# Changing a nanobody against an AraC/XylS-type protein

The target is an HTH araC/xylS-type domain-containing protein from an unclassified Mycobacterium.

Target sequence, possibly one domain of the protein: MAAALAYTKEHLDSVTSEEVSRAVAVSERTLRRLFAETIGISWRTYLLHARMLRAMALLAGPEQSVQATATAVGFENLSSFTRCFSQFCGQTPSAYRARAREEL

Starting nanobody, numbered sequentially rather than by an antibody scheme: QVQLQESGGGSVQAGGSLKLSCAASGRTFGIAPMGWFRQAPGQDREFVATISIVGVTDYADSVKGRFTISRDNAKNTGYLQMNSLKPEDTAVYYCAAALFYYSRDESGYQYWGQGTQVTVSS

This is the structural model for those sequences.
Amino acid sequence: MAAALAYTKEHLDSVTSEEVSRAVAVSERTLRRLFAETIGISWRTYLLHARMLRAMALLAGPEQSVQATATAVGFENLSSFTRCFSQFCGQTPSAYRARAREEL
Amino acid sequence: QVQLQESGGGSVQAGGSLKLSCAASGRTFGIAPMGWFRQAPGQDREFVATISIVGVTDYADSVKGRFTISRDNAKNTGYLQMNSLKPEDTAVYYCAAALFYYSRDESGYQYWGQGTQVTVSS
Repeated sequence: MAAALAYTKEHLDSVTSEEVSRAVAVSERTLRRLFAETIGISWRTYLLHARMLRAMALLAGPEQSVQATATAVGFENLSSFTRCFSQFCGQTPSAYRARAREEL
Repeated sequence: QVQLQESGGGSVQAGGSLKLSCAASGRTFGIAPMGWFRQAPGQDREFVATISIVGVTDYADSVKGRFTISRDNAKNTGYLQMNSLKPEDTAVYYCAAALFYYSRDESGYQYWGQGTQVTVSS
């Protein structure tokens, strides 16, 4: 399990469940079972969560655009990223970035 | 795998104050929103307040200006400060948490505490 989490975090921008399964030498069915039993959520839900946490860290950092952040965490377009981030944080990526930079 | 434990409930007279706490334990990885819901006897559970992982808050109209939700992410703990309490605030208060969605809807929360009783006497 720890190896699957680590691999996913290292490859957030492009990773698939098939790639994770191969990297940790289990079937996709076994990977699904391990996530359900150990974490209580799907691998896809874990991936989205990890992407959003990374996006928060990037947006709080200096000189990181919203668009560059969306690409860095594996979103193909800005509108999908903005919607997902807003559901996760309760505010838009732009609003979060402005607020995070004021507090630095 | 996440366990939530409420505390701070009790009895107060109308106009009084209470502060509820919700401690999260277990695999607390990535708890995003934390919320409070309440249920009076014979009624449906209703939304009270929610706070996002970055501190964005939302409140039910019935508690705006009287209740304040907050969180301490380092302690994995949420709080509900309840001021100017009214008899209609009498209910079991439930802490809720989710891994992802910021929501007013109880269906958006995957983890729930056992509840703490709040009783407000007139």

All structures and binding effects described here are inferred by computation, and none has been measured.

## Mutant 1

What happens when the binder's CDR2 loop takes the change Ser52 to Val?

Prediction: The mutant is predicted to bind more weakly. Ser52 rests against target Cys89 and hydrogen-bonds to its backbone. Valine replaces the small polar side chain with a branched one that cannot make this bond, a plausible cause, although the mutant cannot be placed reliably on the target. The starting design remains the reference, the best design so far and the basis for the next mutant.

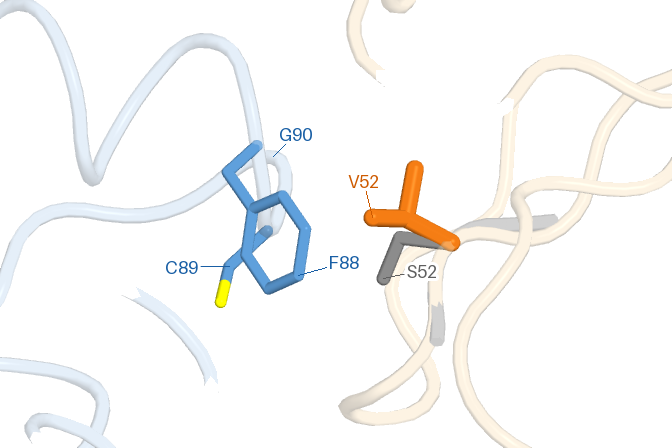
Ser52 to Val is overlaid on the reference pose near target Phe88, Cys89 and Gly90, with the old side chain gray, the new one orange and target residues blue. Only one of the repeated predictions is pictured each time, with dashes for its possible hydrogen bonds; the description keeps to bonds found in a majority of the models.

## Mutant 2

How does Thr28 to Pro, in the binder's CDR1, affect binding?

Prediction: Computed binding goes up. Neither threonine nor proline holds a lasting contact with the target, and neighboring binder residues Arg27 and Phe29 lose their packing against target Thr38 and His49, respectively. The contacts therefore do not explain the gain, though proline's restricted backbone may favor a useful loop shape. Pro28 joins the reference.

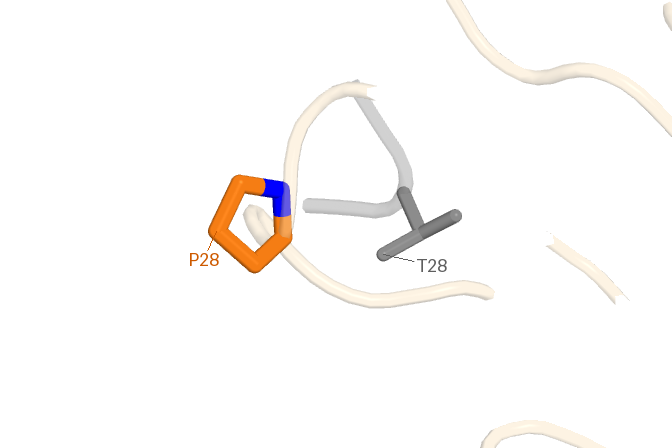
Thr28 to Pro is shown with no target residue near enough to draw.

## Mutant 3

What follows from combining Gly30 to Arg, Gly55 to Phe, Leu99 to Ile and Tyr102 to Phe across the binder's three loops?

Prediction: The combination is predicted to be severely damaging. In the reference, Gly30 and Gly55 graze target His49 and Arg99, respectively. Binder Leu99 lies against target Ile41 and binder Tyr102 against target Gly90, while their backbones hydrogen-bond to target His49 and Gln87. Large side chains in place of glycines could crowd the interface or strain the loops, but no dependable pose emerges and no single change can be blamed. The reference stands.

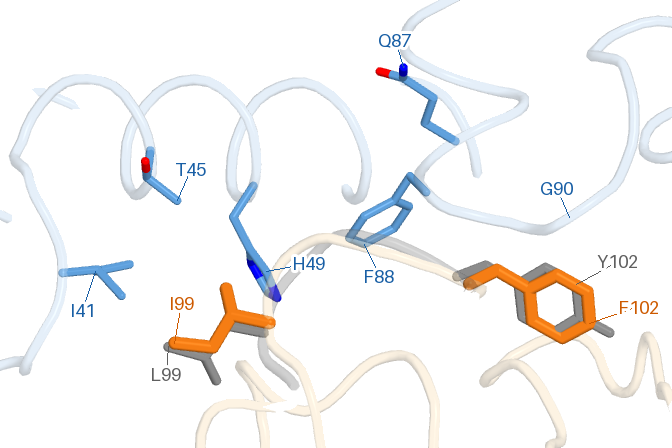
Leu99 to Ile and Tyr102 to Phe are overlaid on the reference pose beside target Ile41, His49, Gln87 and Gly90.

## Mutant 4

What is the effect of Val54 to Ala in the binder's CDR2?

Prediction: Computed binding goes down sharply. Val54 nestles among target Met56, Cys89, Gln91 and Tyr96, and its backbone hydrogen-bonds to target Arg99. Alanine could keep a backbone bond but would cover less of this largely nonpolar patch. That coverage may matter in the present sequence, though the mutant's placement is uncertain. The reference keeps Val54.

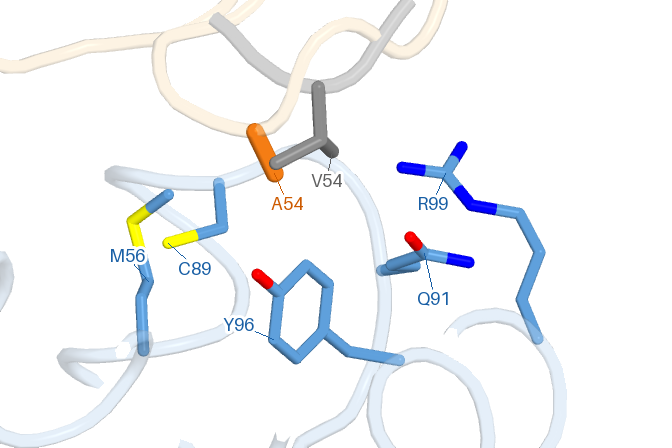
Val54 to Ala is shown among target Met56, Cys89, Gln91, Tyr96 and Arg99.

## Mutant 5

How does the binder respond to Val56 to Asp, further along CDR2?

Prediction: It is predicted to bind far more weakly. Val56 lies across target Gly90 and Gln91, whereas the aspartate mutant has no convincing bound arrangement. Pressing a carboxylate against this loop probably costs favorable interactions with water, and nearby target Arg99 does not appear to compensate. The change is dropped.

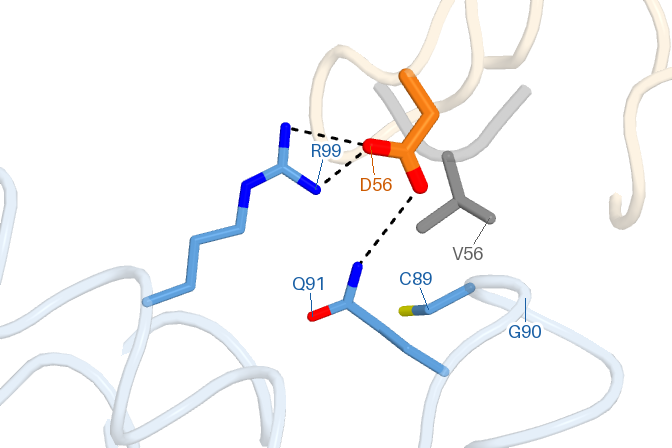
Val56 to Asp appears beside target Cys89, Gly90, Gln91 and Arg99.

## Mutant 6

What does Ala32 to Glu do in the binder's CDR1?

Prediction: This change is predicted to be highly damaging. The methyl group of Ala32 sits against target Phe88. Glutamate is longer and charged, so it probably suits this aromatic neighbor in neither size nor polarity, although its contacts cannot be modelled reliably. Ala32 stays.

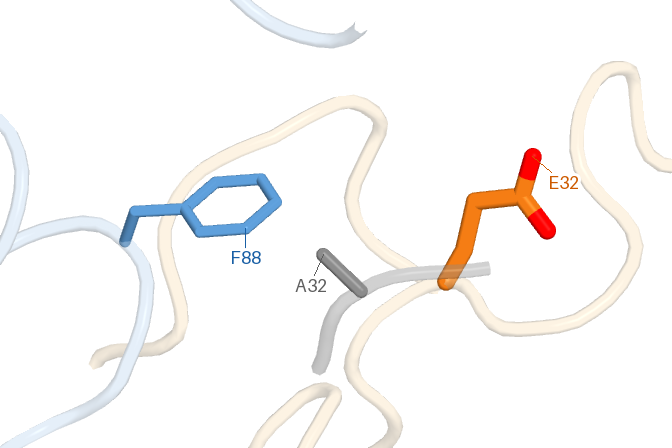
Ala32 to Glu is drawn next to target Phe88.

## Mutant 7

How does the binder fare with Arg27 to Thr, Ser52 to Asp, Phe100 to Leu and Tyr101 to Ala?

Prediction: Computed binding goes down steeply. In the reference, CDR3 residue Phe100 fits among target Leu48, His49, Met52, Cys84 and Phe88, and binder Tyr101 leans on target Gln87. Binder Ser52 bonds to the target Cys89 backbone, while binder Arg27 only brushes target Thr38 and Ile39. Losing the Phe100 ring and adding charge at position 52 are both plausible costs, but they cannot be separated, and the mutant has no trustworthy pose. Nothing is carried forward.

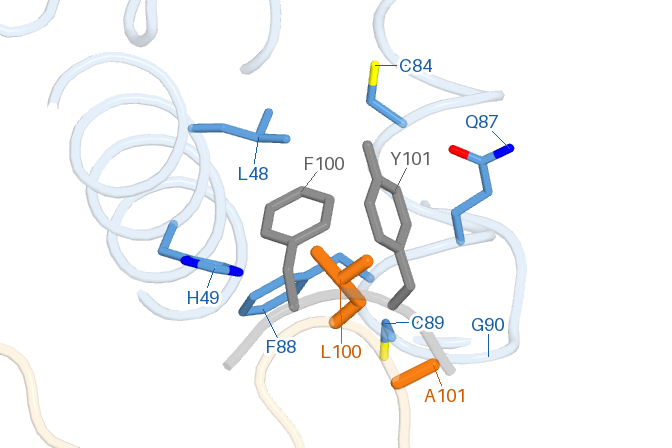
Phe100 to Leu and Tyr101 to Ala are shown near target Leu48, His49, Cys84, Gln87 and Phe88.

## Mutant 8

What results from Gly30 to Ser, Ile53 to Phe, Val56 to Ile and Leu99 to Ile in the binder?

Prediction: The mutant is predicted to bind more weakly. Ile53 normally meets target Met56, Phe88 and Cys89, where a rigid phenyl ring may fit less well. The other changes affect binder Val56 on target Gly90 and Gln91, binder Leu99 on target Ile41, and binder Gly30 near target His49. The new contacts are unresolved, so the cause remains open. The reference is unchanged.

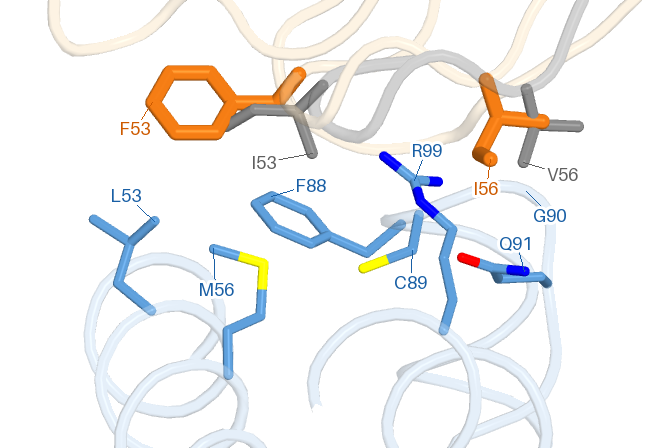
Val56 to Ile and Ile53 to Phe appear with target Met56, Phe88, Cys89, Gly90 and Gln91.

## Mutant 9

What happens with Leu99 to Tyr in the binder's CDR3?

Prediction: The mutant is predicted to bind more tightly. Leucine contacts target Ile41 and makes a backbone hydrogen bond to target His49. Tyrosine no longer shows that bond, but it spreads across target Ile41, Thr45, Tyr46 and His49. Its broad ring and polar tip seem well matched to this mix of nonpolar, aromatic and polar side chains. Tyr99 enters the reference.

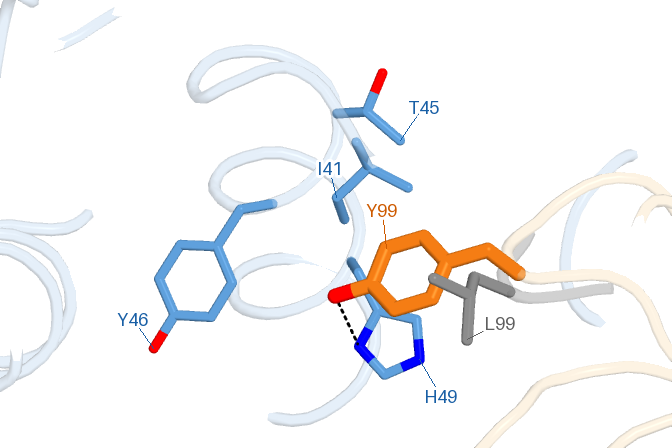
Leu99 to Tyr is shown with target Ile41, Thr45, Tyr46 and His49.

## Mutant 10

With Tyr99 in the binder, what does Val54 to Ala do?

Prediction: The change is again predicted to be very damaging. Val54 still contacts target Met56, Cys89, Gln91 and Tyr96 and bonds through its backbone to target Arg99, while the alanine mutant cannot be positioned with confidence. The wider CDR3 contact apparently does not offset a smaller side chain here. The reference retains valine.

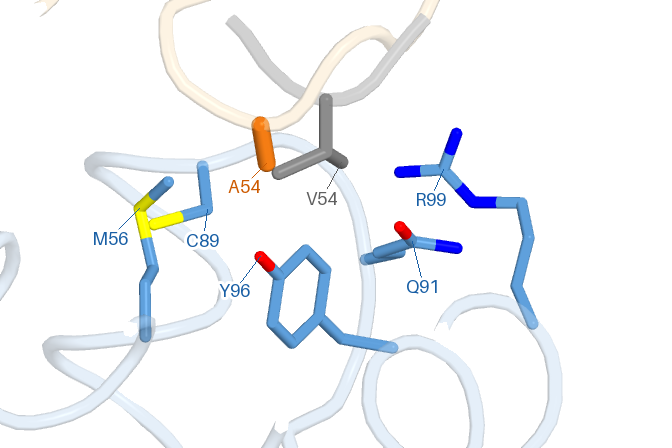
Val54 to Ala is drawn against target Met56, Cys89, Gln91, Tyr96 and Arg99.

## Mutant 11

What is the effect of Gly108 to Asn, late in the binder's CDR3?

Prediction: The change is predicted to be advantageous. Neither residue engages the target consistently, so direct contacts offer no explanation. Asparagine allows fewer backbone conformations than glycine and might steady the loop, but this is conjecture. The mutant becomes the reference.

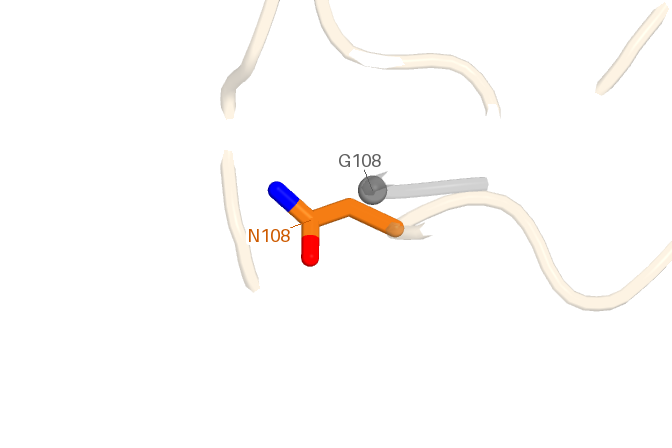
Gly108 to Asn appears without any target residue in drawing range.

## Mutant 12

How does Tyr101 to Val, in the binder's CDR3, affect binding?

Prediction: It is predicted to be tolerated, with computed binding about the same. Tyrosine rests on target Gln87, whereas valine only skims it. The ring's contact therefore seems to contribute little. With no gain, the reference keeps Tyr101.

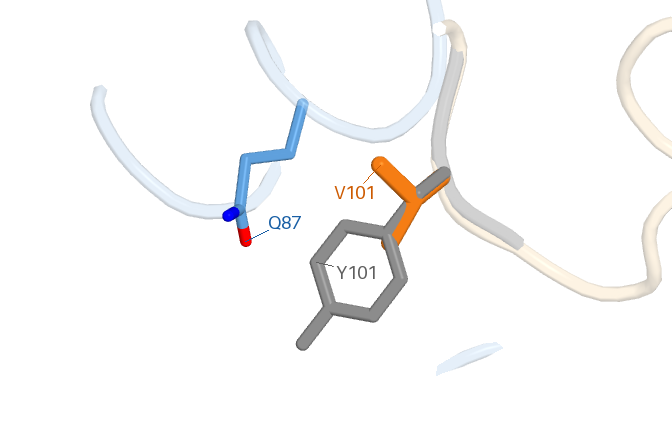
Tyr101 to Val is shown beside target Gln87.

## Mutant 13

What follows when the binder takes Gly30 to Asp, Val54 to Leu, Val56 to Pro and Tyr101 to Asp?

Prediction: Computed binding goes down by a wide margin. In the reference, the Gly30 backbone bonds to target His49, and binder Tyr101 meets target Gln87. Binder Val54 and Val56 together cover target Met56, Cys89, Gly90, Gln91 and Tyr96. Proline and leucine could distort this CDR2 fit, and aspartates are costly to bury, but no reliable structure distinguishes these possibilities. All four changes are discarded.

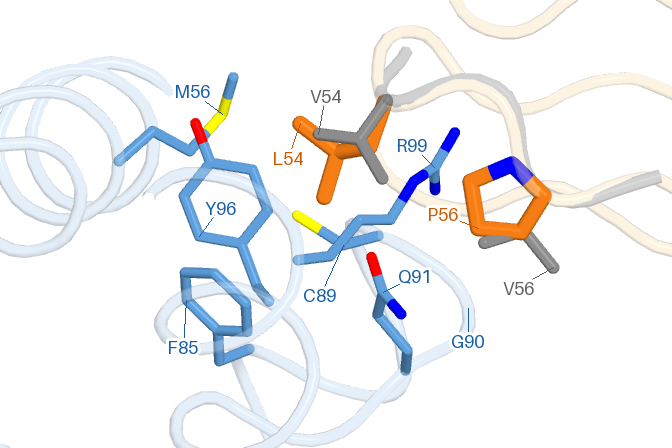
Val54 to Leu and Val56 to Pro are overlaid on the reference pose near target Met56, Cys89, Gly90, Gln91 and Tyr96.

## Mutant 14

What follows when the binder takes Phe29 to Thr, Gly30 to Tyr, Val54 to Ala and Tyr101 to Val?

Prediction: Computed binding goes up. Binder position 30 exchanges a backbone hydrogen bond to target His49 for tyrosine packing against target Ile39, Ile41 and Tyr46, a hydrophobic patch suited to a ring. Binder Thr29 grazes target His49, where Phe29 had no persistent contact, and binder Val101 only brushes target Gln87.

Binder Ala54 loses target Met56 but keeps Cys89, Tyr96 and the backbone bond to target Arg99. Since this change alone is predicted to be very damaging in earlier references, its effect appears to depend on the surrounding sequence. The new Tyr30 contacts may compensate, though no mutant isolates them. All four changes pass into the reference.

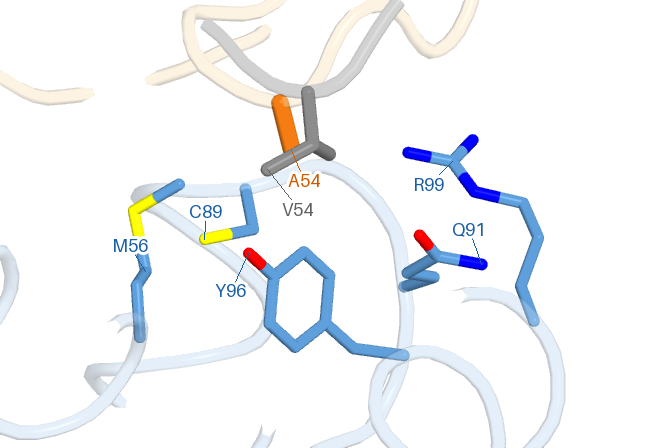
Val54 to Ala appears with target Met56, Cys89, Gln91, Tyr96 and Arg99.

## Mutant 15

How does the binder fare with Tyr30 to Asn, Ala54 to Val, Val56 to Thr and Val101 to Ile?

Prediction: It is predicted to bind more weakly. Asn30 makes only glancing contact with target Ile39 and His49, giving up the tyrosine's packing. Binder Val54 adds target Met56 and Gln91 but lacks the backbone bond to target Arg99. Binder Thr56 gains hydrogen bonds to target Gln91 and the Cys89 backbone, and binder Ile101 stays marginal at target Gln87. Losing the Tyr30 ring may outweigh the additions, although the effects are entangled. The reference holds.

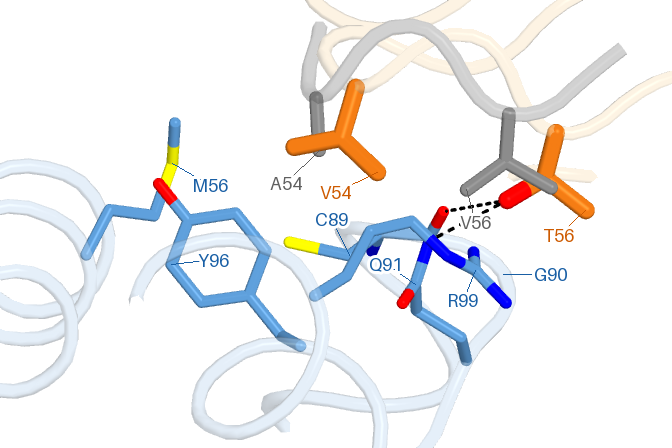
Ala54 to Val and Val56 to Thr are shown among target Met56, Cys89, Gly90, Gln91, Tyr96 and Arg99.

## Mutant 16

What results from Tyr30 to Pro, Ile31 to Leu, Ser52 to Gly and Val56 to Ser in the binder?

Prediction: The set is predicted to be strongly damaging. It removes the Tyr30 ring from target Ile39, Ile41 and Tyr46, the Ser52 hydroxyl from target Cys89, and the Val56 methyl groups from target Gly90 and Gln91. Binder Ile31 has only a faint contact with target His49 to lose. Weakening CDR1 and CDR2 together may explain why no credible pose is found. None of these changes is kept.

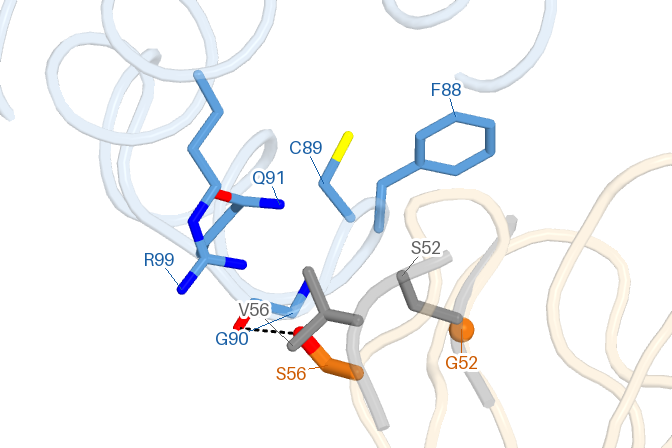
Val56 to Ser and Ser52 to Gly are drawn near target Phe88, Cys89, Gly90, Gln91 and Arg99.

## Mutant 17

What does Phe100 to Val do in the binder's CDR3?

Prediction: The mutant is predicted to bind much more weakly. Phenylalanine spans target Leu48, Met52 and Phe88, while valine reaches only Leu48. Binder Tyr99 also loses target Thr45, although binder Tyr30 gains a backbone bond to target His49. Hydrophobic character alone seems insufficient here without the ring's size and reach. Phe100 remains in the reference.

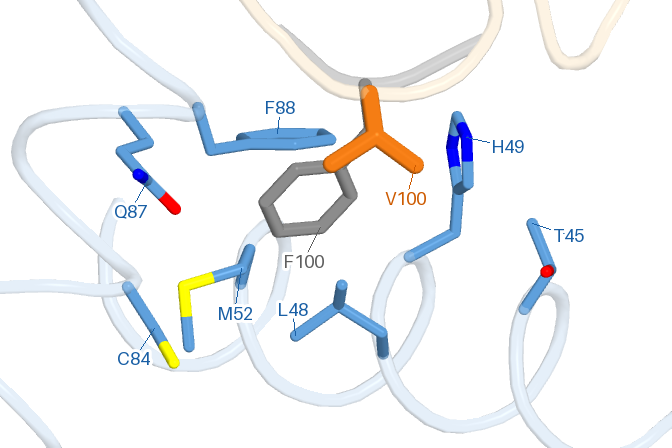
Phe100 to Val is shown among target Leu48, His49, Met52, Cys84 and Phe88.

## Mutant 18

How does the binder respond to Ile31 to Leu, Ser52 to Ala, Phe100 to Leu and Tyr102 to Asp?

Prediction: Computed binding goes down greatly. Ile31 is peripheral, but Ser52 bonds to target Cys89 and Phe100 fills the space by target Leu48, Met52 and Phe88. Binder Tyr102 covers target Gly90 and forms a backbone-to-backbone bond with target Gln87. Removing the serine hydroxyl and both rings probably weakens several contacts at once, though the mutant's arrangement is uncertain and the blame cannot be divided. The reference stands.

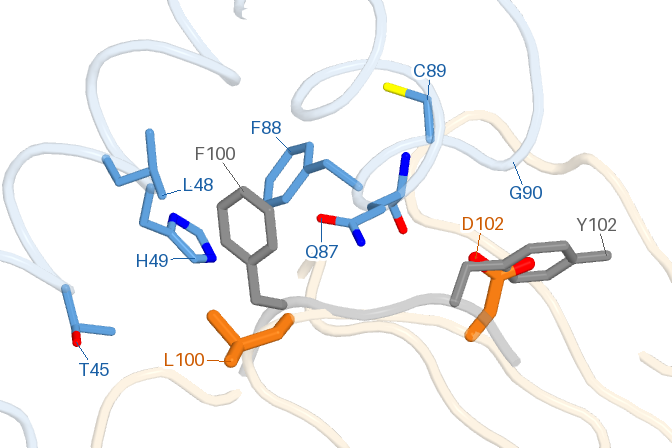
Phe100 to Leu and Tyr102 to Asp are overlaid on the reference pose near target Leu48, Gln87, Phe88 and Gly90.

## The resulting design and the target's preferences

The best design overall is mutant 14: QVQLQESGGGSVQAGGSLKLSCAASGRPTYIAPMGWFRQAPGQDREFVATISIAGVTDYADSVKGRFTISRDNAKNTGYLQMNSLKPEDTAVYYCAAAYFVYSRDESNYQYWGQGTQVTVSS

It carries Thr28 to Pro, Phe29 to Thr, Gly30 to Tyr, Val54 to Ala, Leu99 to Tyr, Tyr101 to Val and Gly108 to Asn. It is predicted to bind far more tightly than the starting nanobody, with moderate confidence in the modelled interface.

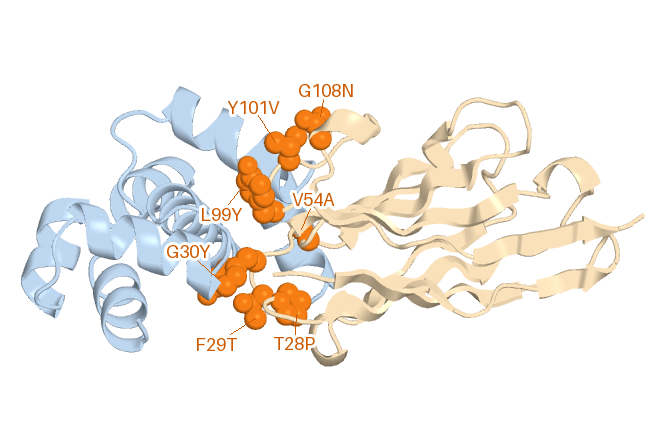
The whole final complex shows the target in pale blue and the binder in pale orange, with side chains that differ from the start as orange spheres.

The predictions favor aromatic binder residues on the target's hydrophobic patches: Phe100 against target Leu48, Met52 and Phe88, Tyr99 against target Ile41 and Thr45, and Tyr30 against target Ile39, Ile41 and Tyr46. Single changes support the first two, while Tyr30 is supported only in combination.

Around target Phe88 to Gln91, they favor compact, uncharged binder side chains: a hydrogen-bonding Ser52 and nonpolar Ala32, Ile53 and Val56. Binder Tyr102 adds packing and a backbone bond alongside them. Binder position 101 can do without its ring, and Pro28 and Asn108 are favored despite having no lasting target contact.

The predictions argue against acidic residues at binder positions 32 and 56, valine at 52 or 100, and shortening Val54 on its own, since alanine there fares well only alongside other changes.